# Recognition of a Sphingomonadales helix-turn-helix protein by a minibinder

A surface that mixes charged, polar and oily groups poses a problem of fit. A partner must cover the hydrocarbon without crowding it, and must compensate the polar groups for the water it displaces. The site studied here, on a helix-turn-helix domain-containing protein from Sphingomonadales, was such a surface. Its helices displayed an arginine, a serine and a tyrosine beside small aliphatic side chains, with strands and a loop alongside. The binder was a 71-residue helical miniprotein. None of the designs was made or assayed, and all structures and binding effects described here are computed predictions.

Target sequence: MPSPNRTEHLRGQDRRPTVEPITMRVPDACRYLGIGRSTLYVLIAKGEVEIIKLGSSTLVLTASLRRLVDGRREPRGGLVEGDD

Starting binder: PNIAKKIKKQVEKIIKKEPNPRDAIIDLIEKEFLGKGNIDIVIKIVLAIEKYPVEKLADVIEKIIKEAEKQ

This is the structural model for those sequences.
Amino acid sequence: MPSPNRTEHLRGQDRRPTVEPITMRVPDACRYLGIGRSTLYVLIAKGEVEIIKLGSSTLVLTASLRRLVDGRREPRGGLVEGDD
Amino acid sequence: PNIAKKIKKQVEKIIKKEPNPRDAIIDLIEKEFLGKGNIDIVIKIVLAIEKYPVEKLADVIEKIIKEAEKQ
Repeated sequence: MPSPNRTEHLRGQDRRPTVEPITMRVPDACRYLGIGRSTLYVLIAKGEVEIIKLGSSTLVLTASLRRLVDGRREPRGGLVEGDD
Repeated sequence: PNIAKKIKKQVEKIIKKEPNPRDAIIDLIEKEFLGKGNIDIVIKIVLAIEKYPVEKLADVIEKIIKEAEKQ
């Protein structure tokens, strides 16, 4: 049986690629985009953010969030660092 | 109808007791409607929460729910 040290050696899984969630709840989607809930609901109403229903939950499709951002990117005309 | 009045009374309680009533009202609306596939009514109410004065929200939300029930 693997020892506890092998289990801690397998902590290298913390460095392995984390699979991005396919869906997320509304608060997580707001955090992901950096926007408020009202704005997120407006985007859902426009069809720019996509949701599914799973049981009693409404879940936001992560791919729709990425598509939204990618579609709104603008080429930068100067030597501007991205975040600022 | 009964659900519209029920929600109105709950909104009135939130406005009276909560230091951040708008956010608590959103929580209530999500709980009551989101899990039943009523995303459209949730959207309408959340947008109203952001646009109307707090003291008007109970009446506005009741009206939105009543209108949704007619459809």

In the starting model, the binder's second helix presented Asp23, Ile26, Asp27 and Glu30 to target Arg37, while Leu34 rested on target Thr58. Its third helix lay across target Ser38, Tyr41, Val42, Ile44 and Ala45. Each variant was compared with the parent sequence, meaning the best design up to that point. All mutations were in the binder, and target residues are always identified as such.

1. The mutation p.Glu50Asn replaced a glutamate on the third helix that leaned against target Ser38 and hydrogen-bonded to it. The variant was predicted to bind far more tightly and became the parent sequence. Asn50 kept the hydrogen bond with a shorter, neutral side chain. Elsewhere, Gly35 and Gly37 gained backbone hydrogen bonds to target Ser56, and Ile39 reached target Thr58. The compact amide probably satisfied the serine while letting the binder settle more closely against the target's loop and strand.

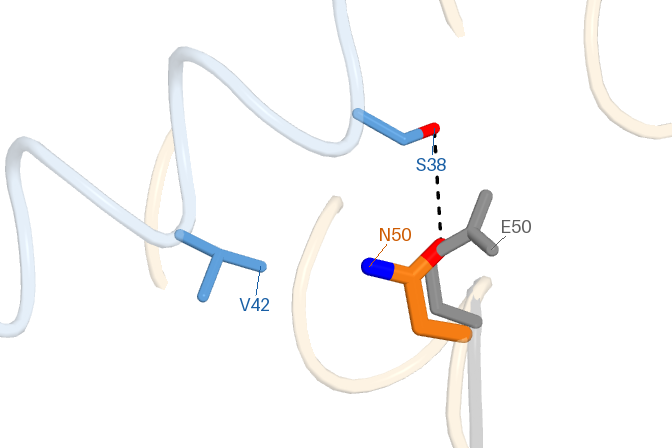
The p.Glu50Asn site beside target Ser38 and Val42, with the old binder laid onto the new pose, the old side chain gray, the new one orange and target residues blue. Throughout, dashed lines are the polar contacts of just the one model drawn; the text goes by what most predictions agree on, which may be fewer bonds.

2. In p.Gly35Asp + p.Leu47Lys, the glycine had made a backbone hydrogen bond to target Ser56, and the leucine had covered target Val42 and Ala45. Predicted binding was essentially unchanged, and the parent sequence was retained. Asp35 preserved the backbone bond, Lys47 only grazed target Ala45, and Ile43 lost contact with target Ile44. The leucine's packing may have been dispensable, although opposing effects of the two mutations could also have cancelled.

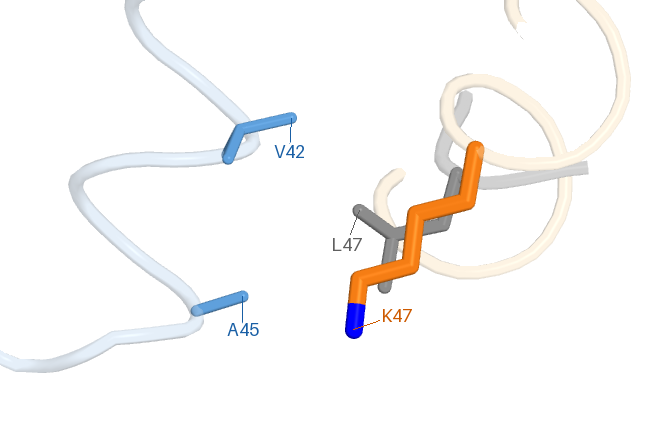
The p.Leu47Lys site with target Val42 and Ala45.

3. The pair p.Glu30Arg + p.Lys36Arg altered two charged residues of the second helix. Glu30 had lain against target Arg37 and Tyr41, forming a salt bridge with the first and a hydrogen bond with the second, whereas Lys36 had merely brushed target Ser56. Much weaker binding was predicted, and the pair was discarded. The model gave no reliable placement of the binder. Charge reversal at position 30 was the likelier cause, since it would set one positive group against another, but this variant alone could not separate the mutations.

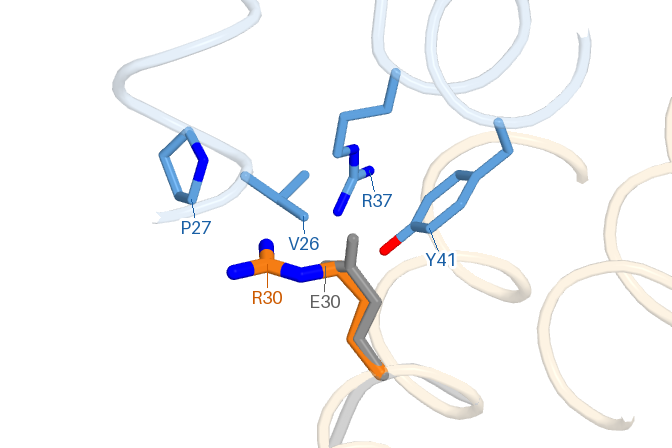
The p.Glu30Arg site with target Val26, Pro27, Arg37 and Tyr41.

4. On its own, p.Lys36Arg exchanged the lysine at the fringe of target Ser56 for another basic residue. This variant was predicted to bind about as tightly as the parent sequence, which stayed in place. The arginine made the same glancing contact, as expected of a peripheral position. Its neutrality pointed to p.Glu30Arg as the source of the loss in variant 3.

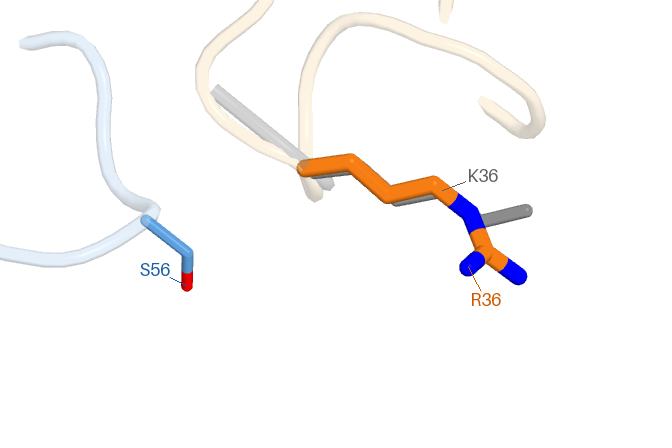
The p.Lys36Arg site with target Ser56.

5. The combination p.Leu34Tyr + p.Ile43Val enlarged the residue resting on target Thr58 and shortened the one against target Ile44 and Ala45. It was predicted to bind more weakly and was not kept. Yet Tyr34 touched target Val26 and Thr58 and hydrogen-bonded to the latter's backbone, Val43 retained the isoleucine's partners, and Gly37 gained a backbone hydrogen bond to target Lys53. These contacts did not explain the decline. The cost of burying a hydroxyl, or looser packing by valine, might have outweighed them.

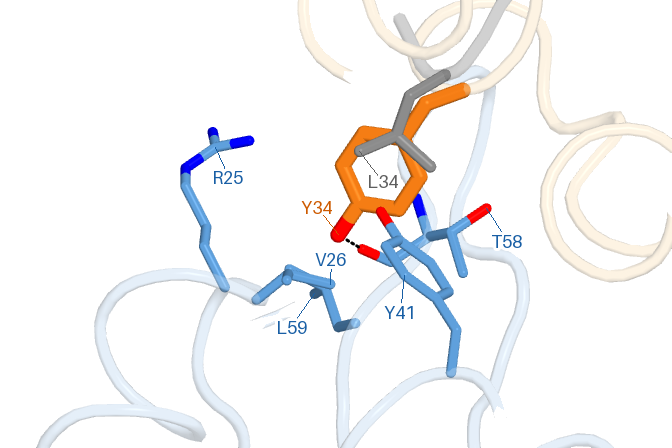
The p.Leu34Tyr site with target Arg25, Val26, Tyr41, Thr58 and Leu59.

6. With p.Glu30Pro, proline took the place of the glutamate that linked target Arg37 and Tyr41. The variant was predicted to bind far more weakly and was dropped. No dependable bound arrangement emerged. Proline offers no carboxylate and lacks the backbone NH that a helix needs, so it could have damaged both the polar network and its support. Loss of the acid was the feature shared with variant 3.

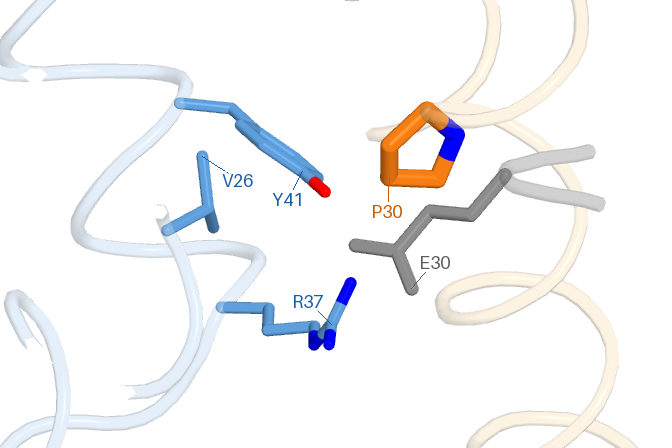
The p.Glu30Pro site with target Val26, Arg37 and Tyr41.

7. The mutation p.Ile43Trp put an indole where isoleucine had met target Ile44 and Ala45. Predicted binding became much weaker, leaving the parent sequence unchanged. Trp43 lay against target Tyr41 and Ala45 and no longer touched target Ile44. The broad, rigid ring probably fitted poorly into a space suited to a branched aliphatic group, despite offering more hydrophobic surface.

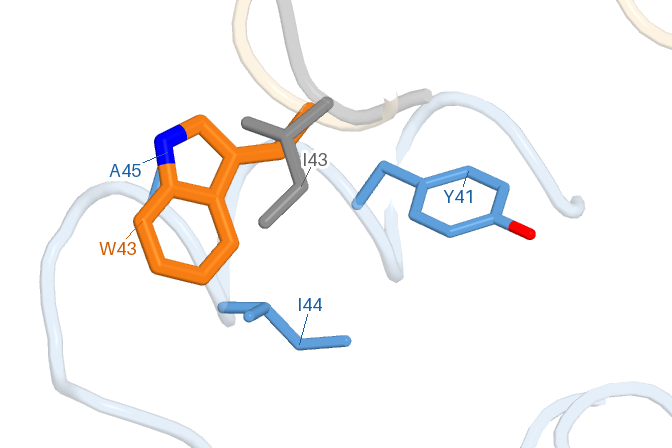
The p.Ile43Trp site with target Tyr41, Ile44 and Ala45.

8. In p.Asp27Ile + p.Asn50His, the aspartate had formed a salt bridge with target Arg37, and the asparagine a hydrogen bond with target Ser38. Together the mutations were predicted to weaken binding greatly, and neither was retained. Ile27 scarcely reached the arginine, and Asp23 lost its backbone hydrogen bond to it. His50 still bonded to the serine and also pressed against it. Poorer pairing with the arginine was a plausible cause, though the histidine's bulk could have contributed.

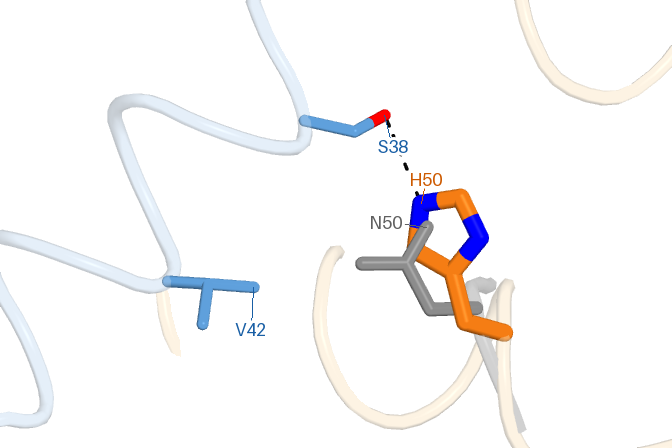
The p.Asn50His site with target Ser38 and Val42.

9. The variant p.Ile26Tyr + p.Asn50Asp changed the isoleucine lying along target Arg37 and the amide bonded to target Ser38. It was set aside, as it was predicted to bind far more weakly. Asp50 kept the hydrogen bond and Tyr26 spread over target Arg37, Ser38 and Tyr41, but the binder shifted. Glu30 gained contacts with target Lys53 and Thr58 while ceasing to lie against the arginine, and Leu34 met target Tyr41. The backbone hydrogen bonds from Asp23 to target Arg37 and from Gly35 to target Ser56 disappeared. The ring may have displaced the helix, or a negative charge at position 50 may have been unfavorable.

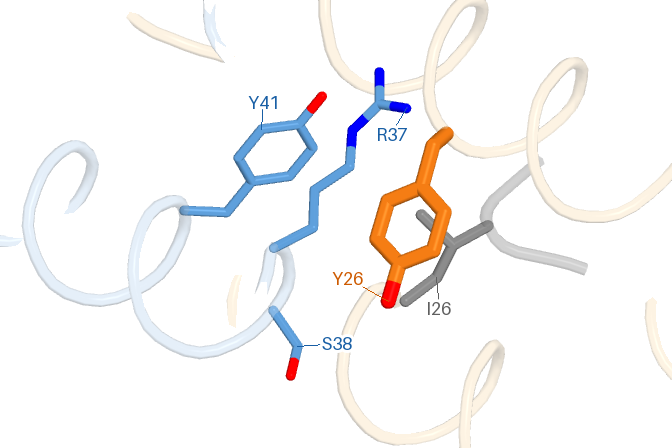
The p.Ile26Tyr site with target Arg37, Ser38 and Tyr41.

10. The mutation p.Ile43Tyr introduced a phenol at the position facing target Ile44 and Ala45. Far weaker binding was the prediction, and the isoleucine stayed. The binder could not be positioned with any certainty. Taken with the tryptophan in variant 7, this suggested that the site had too little room for a large aromatic side chain.

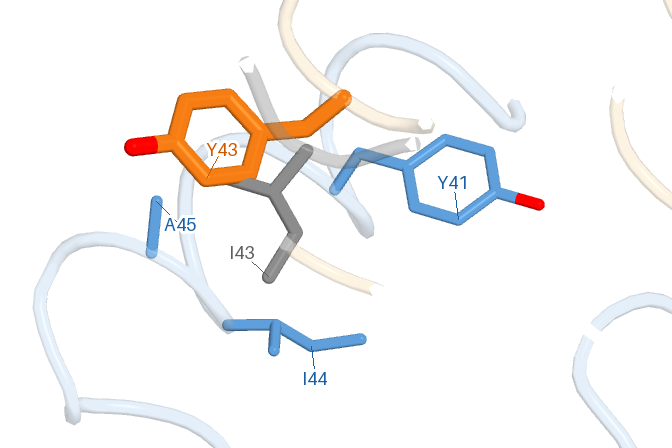
The p.Ile43Tyr site with target Tyr41, Ile44 and Ala45.

11. On the first helix, p.Lys9Arg replaced a residue that had no persistent contact with the target. The prediction showed no appreciable change in binding, and the mutation was not adopted. Arg9 likewise stayed clear of the target, so conserving the charge there presumably left the interface undisturbed.

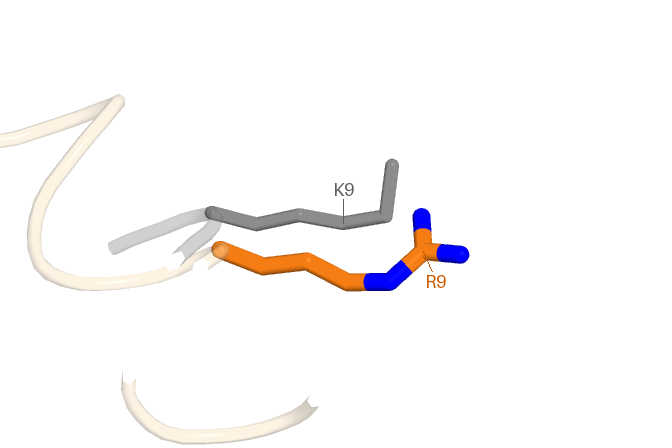
The p.Lys9Arg site, with no target residue near enough to be drawn.

12. The pair p.Lys36Arg + p.Val46Leu combined the exchange near target Ser56 with a lengthening of the valine seated against target Ser38 and Tyr41. This design was predicted to bind much more weakly and was abandoned. The calculation yielded no trustworthy complex. Because p.Lys36Arg alone had been neutral, the leucine was probably responsible. At a snug site, a single extra carbon and a different branch point can be enough to hold two helices apart.

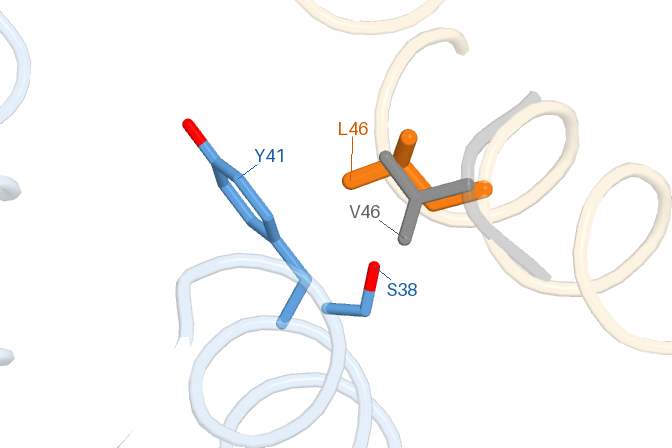
The p.Val46Leu site with target Ser38 and Tyr41.

13. With p.Asn50Pro, the amide that hydrogen-bonded to target Ser38 gave way to a ring. Predicted binding weakened sharply, so the asparagine remained. Pro50 made no lasting contact with the target. Its side chain could not form the hydrogen bond, and it may also have distorted the third helix.

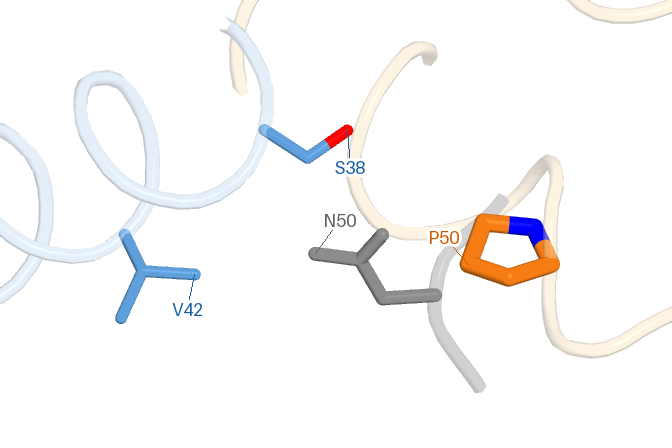
The p.Asn50Pro site with target Ser38 and Val42.

14. The adjacent mutations p.Leu34Ile + p.Gly35Leu affected the leucine on target Thr58 and the glycine whose backbone bonded to target Ser56. The resulting binder was predicted to bind far more weakly and went no further. Ile34 touched target Tyr41 in place of the threonine, and Leu35 only skimmed the serine, without the hydrogen bond. The end of the second helix seemed to have lost its fit, although the blame could not be assigned to either mutation.

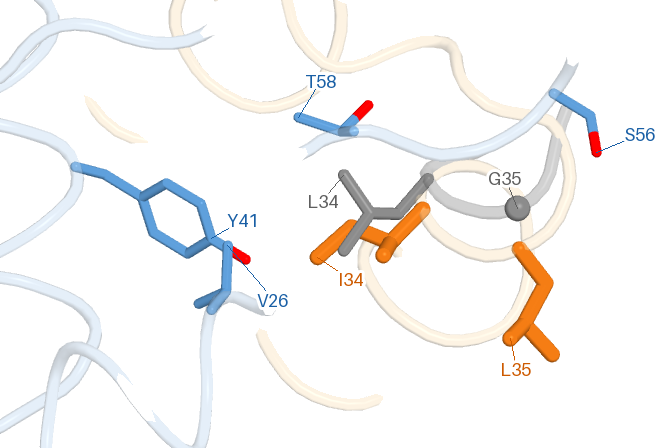
The p.Leu34Ile + p.Gly35Leu sites with target Val26, Tyr41, Ser56 and Thr58.

15. In p.Ala4Pro + p.Gly35Ser, the alanine lay in the first helix without regular target contact, and the glycine supplied the backbone bond to target Ser56. The variant was predicted to bind more tightly and became the new parent sequence. Pro4 remained out of contact, and Ser35 touched target Ser56 only lightly, so the contacts offered no explanation. Either mutation might have subtly adjusted the binder's conformation. The result did suggest that losing this hydrogen bond was insufficient to account for variant 14.

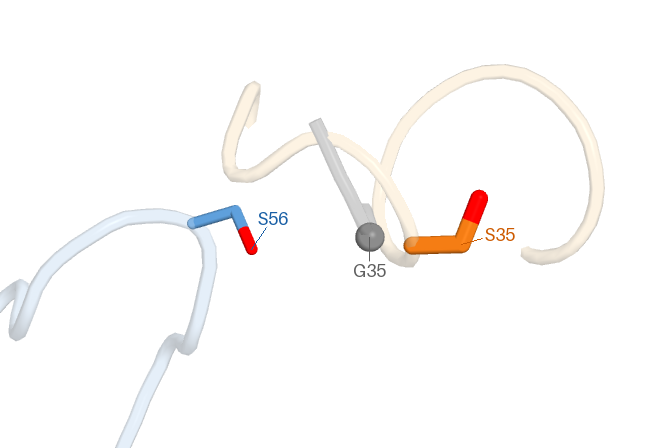
The p.Gly35Ser site with target Ser56.

16. The combination p.Leu34Arg + p.Val46Ala placed a charge where leucine had covered target Thr58 and trimmed the valine against target Ser38 and Tyr41. Binding was predicted to be far weaker, and both mutations were rejected. Arg34 hydrogen-bonded to target Tyr41, and Ala46 touched only that tyrosine. Ile26, Leu47 and Asn50 gained contacts with target Tyr41, Ala45 and Val42, respectively. However, Asp23 lost its salt bridge and backbone bond to target Arg37, and Gly37 lost its bond to target Ser56. Altered packing at one or both positions had probably loosened these outlying attachments.

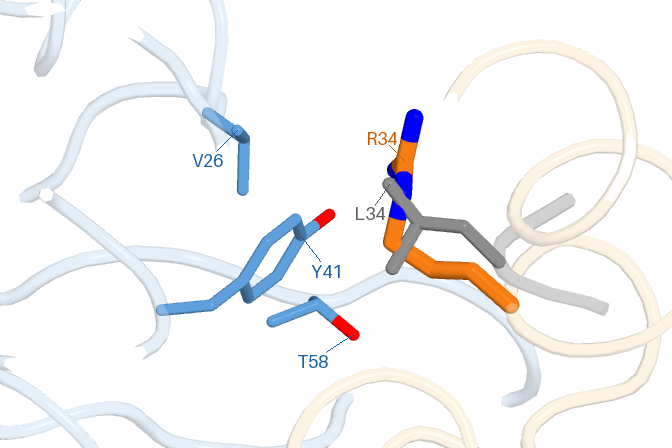
The p.Leu34Arg site with target Val26, Tyr41 and Thr58.

17. The variant p.Pro1Ser + p.Asp23Ser changed the N-terminal residue, which had no sustained target contact, and an aspartate that held target Arg37 through a salt bridge and a backbone hydrogen bond. Tighter binding was predicted, and both mutations were carried forward. Ser1 stayed off the interface, while Ser23 preserved the backbone bond and replaced the salt bridge with a hydrogen bond. With Asp27 and Glu30 already pairing with the arginine, a neutral partner may have reduced repulsion among the acids. A contribution from Ser1 could not be excluded.

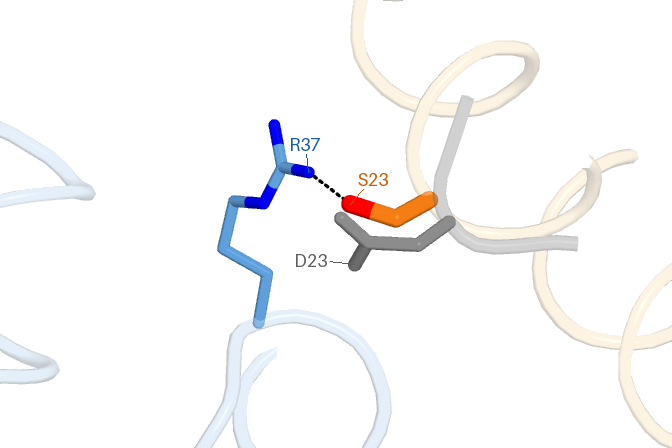
The p.Asp23Ser site with target Arg37.

The best design was variant 17, which carried p.Pro1Ser + p.Ala4Pro + p.Asp23Ser + p.Gly35Ser + p.Glu50Asn. It was predicted to bind far more tightly than the starting binder, and its interface was modelled with confidence.

Final binder: SNIPKKIKKQVEKIIKKEPNPRSAIIDLIEKEFLSKGNIDIVIKIVLAINKYPVEKLADVIEKIIKEAEKQ

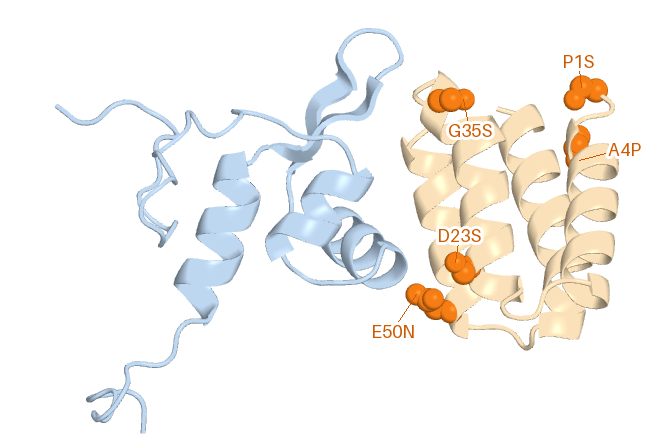
The final complex, with the target pale blue, the binder pale orange and the side chains that differ from the start shown as orange spheres.

Around target Arg37, the predictions favored an acid at position 30, where glutamate also engaged target Tyr41, supported by Asp27 and the aliphatic Ile26. A neutral serine served at position 23. Opposite target Ser38, they favored a short, uncharged hydrogen-bonding side chain, and Asn50 gave the largest predicted gain.

The hydrophobic part of the interface favored aliphatic residues of closely matched size. Ile39, Val42 and Val46 lay against target Tyr41, Ile43 met target Ile44 and Ala45, and Leu34 covered target Thr58, while the backbone of Gly37 bonded to target Ser56. Positions 9 and 36 accepted either lysine or arginine. The predictions argued against a positive charge at position 30, proline at 30 or 50, large aromatics at 43 and a longer side chain at 46. Replacements at 26, 27 and 34 also fared poorly, although only in combination with other mutations. On this surface, the models favored preserving a close fit over adding bulk or extra contacts.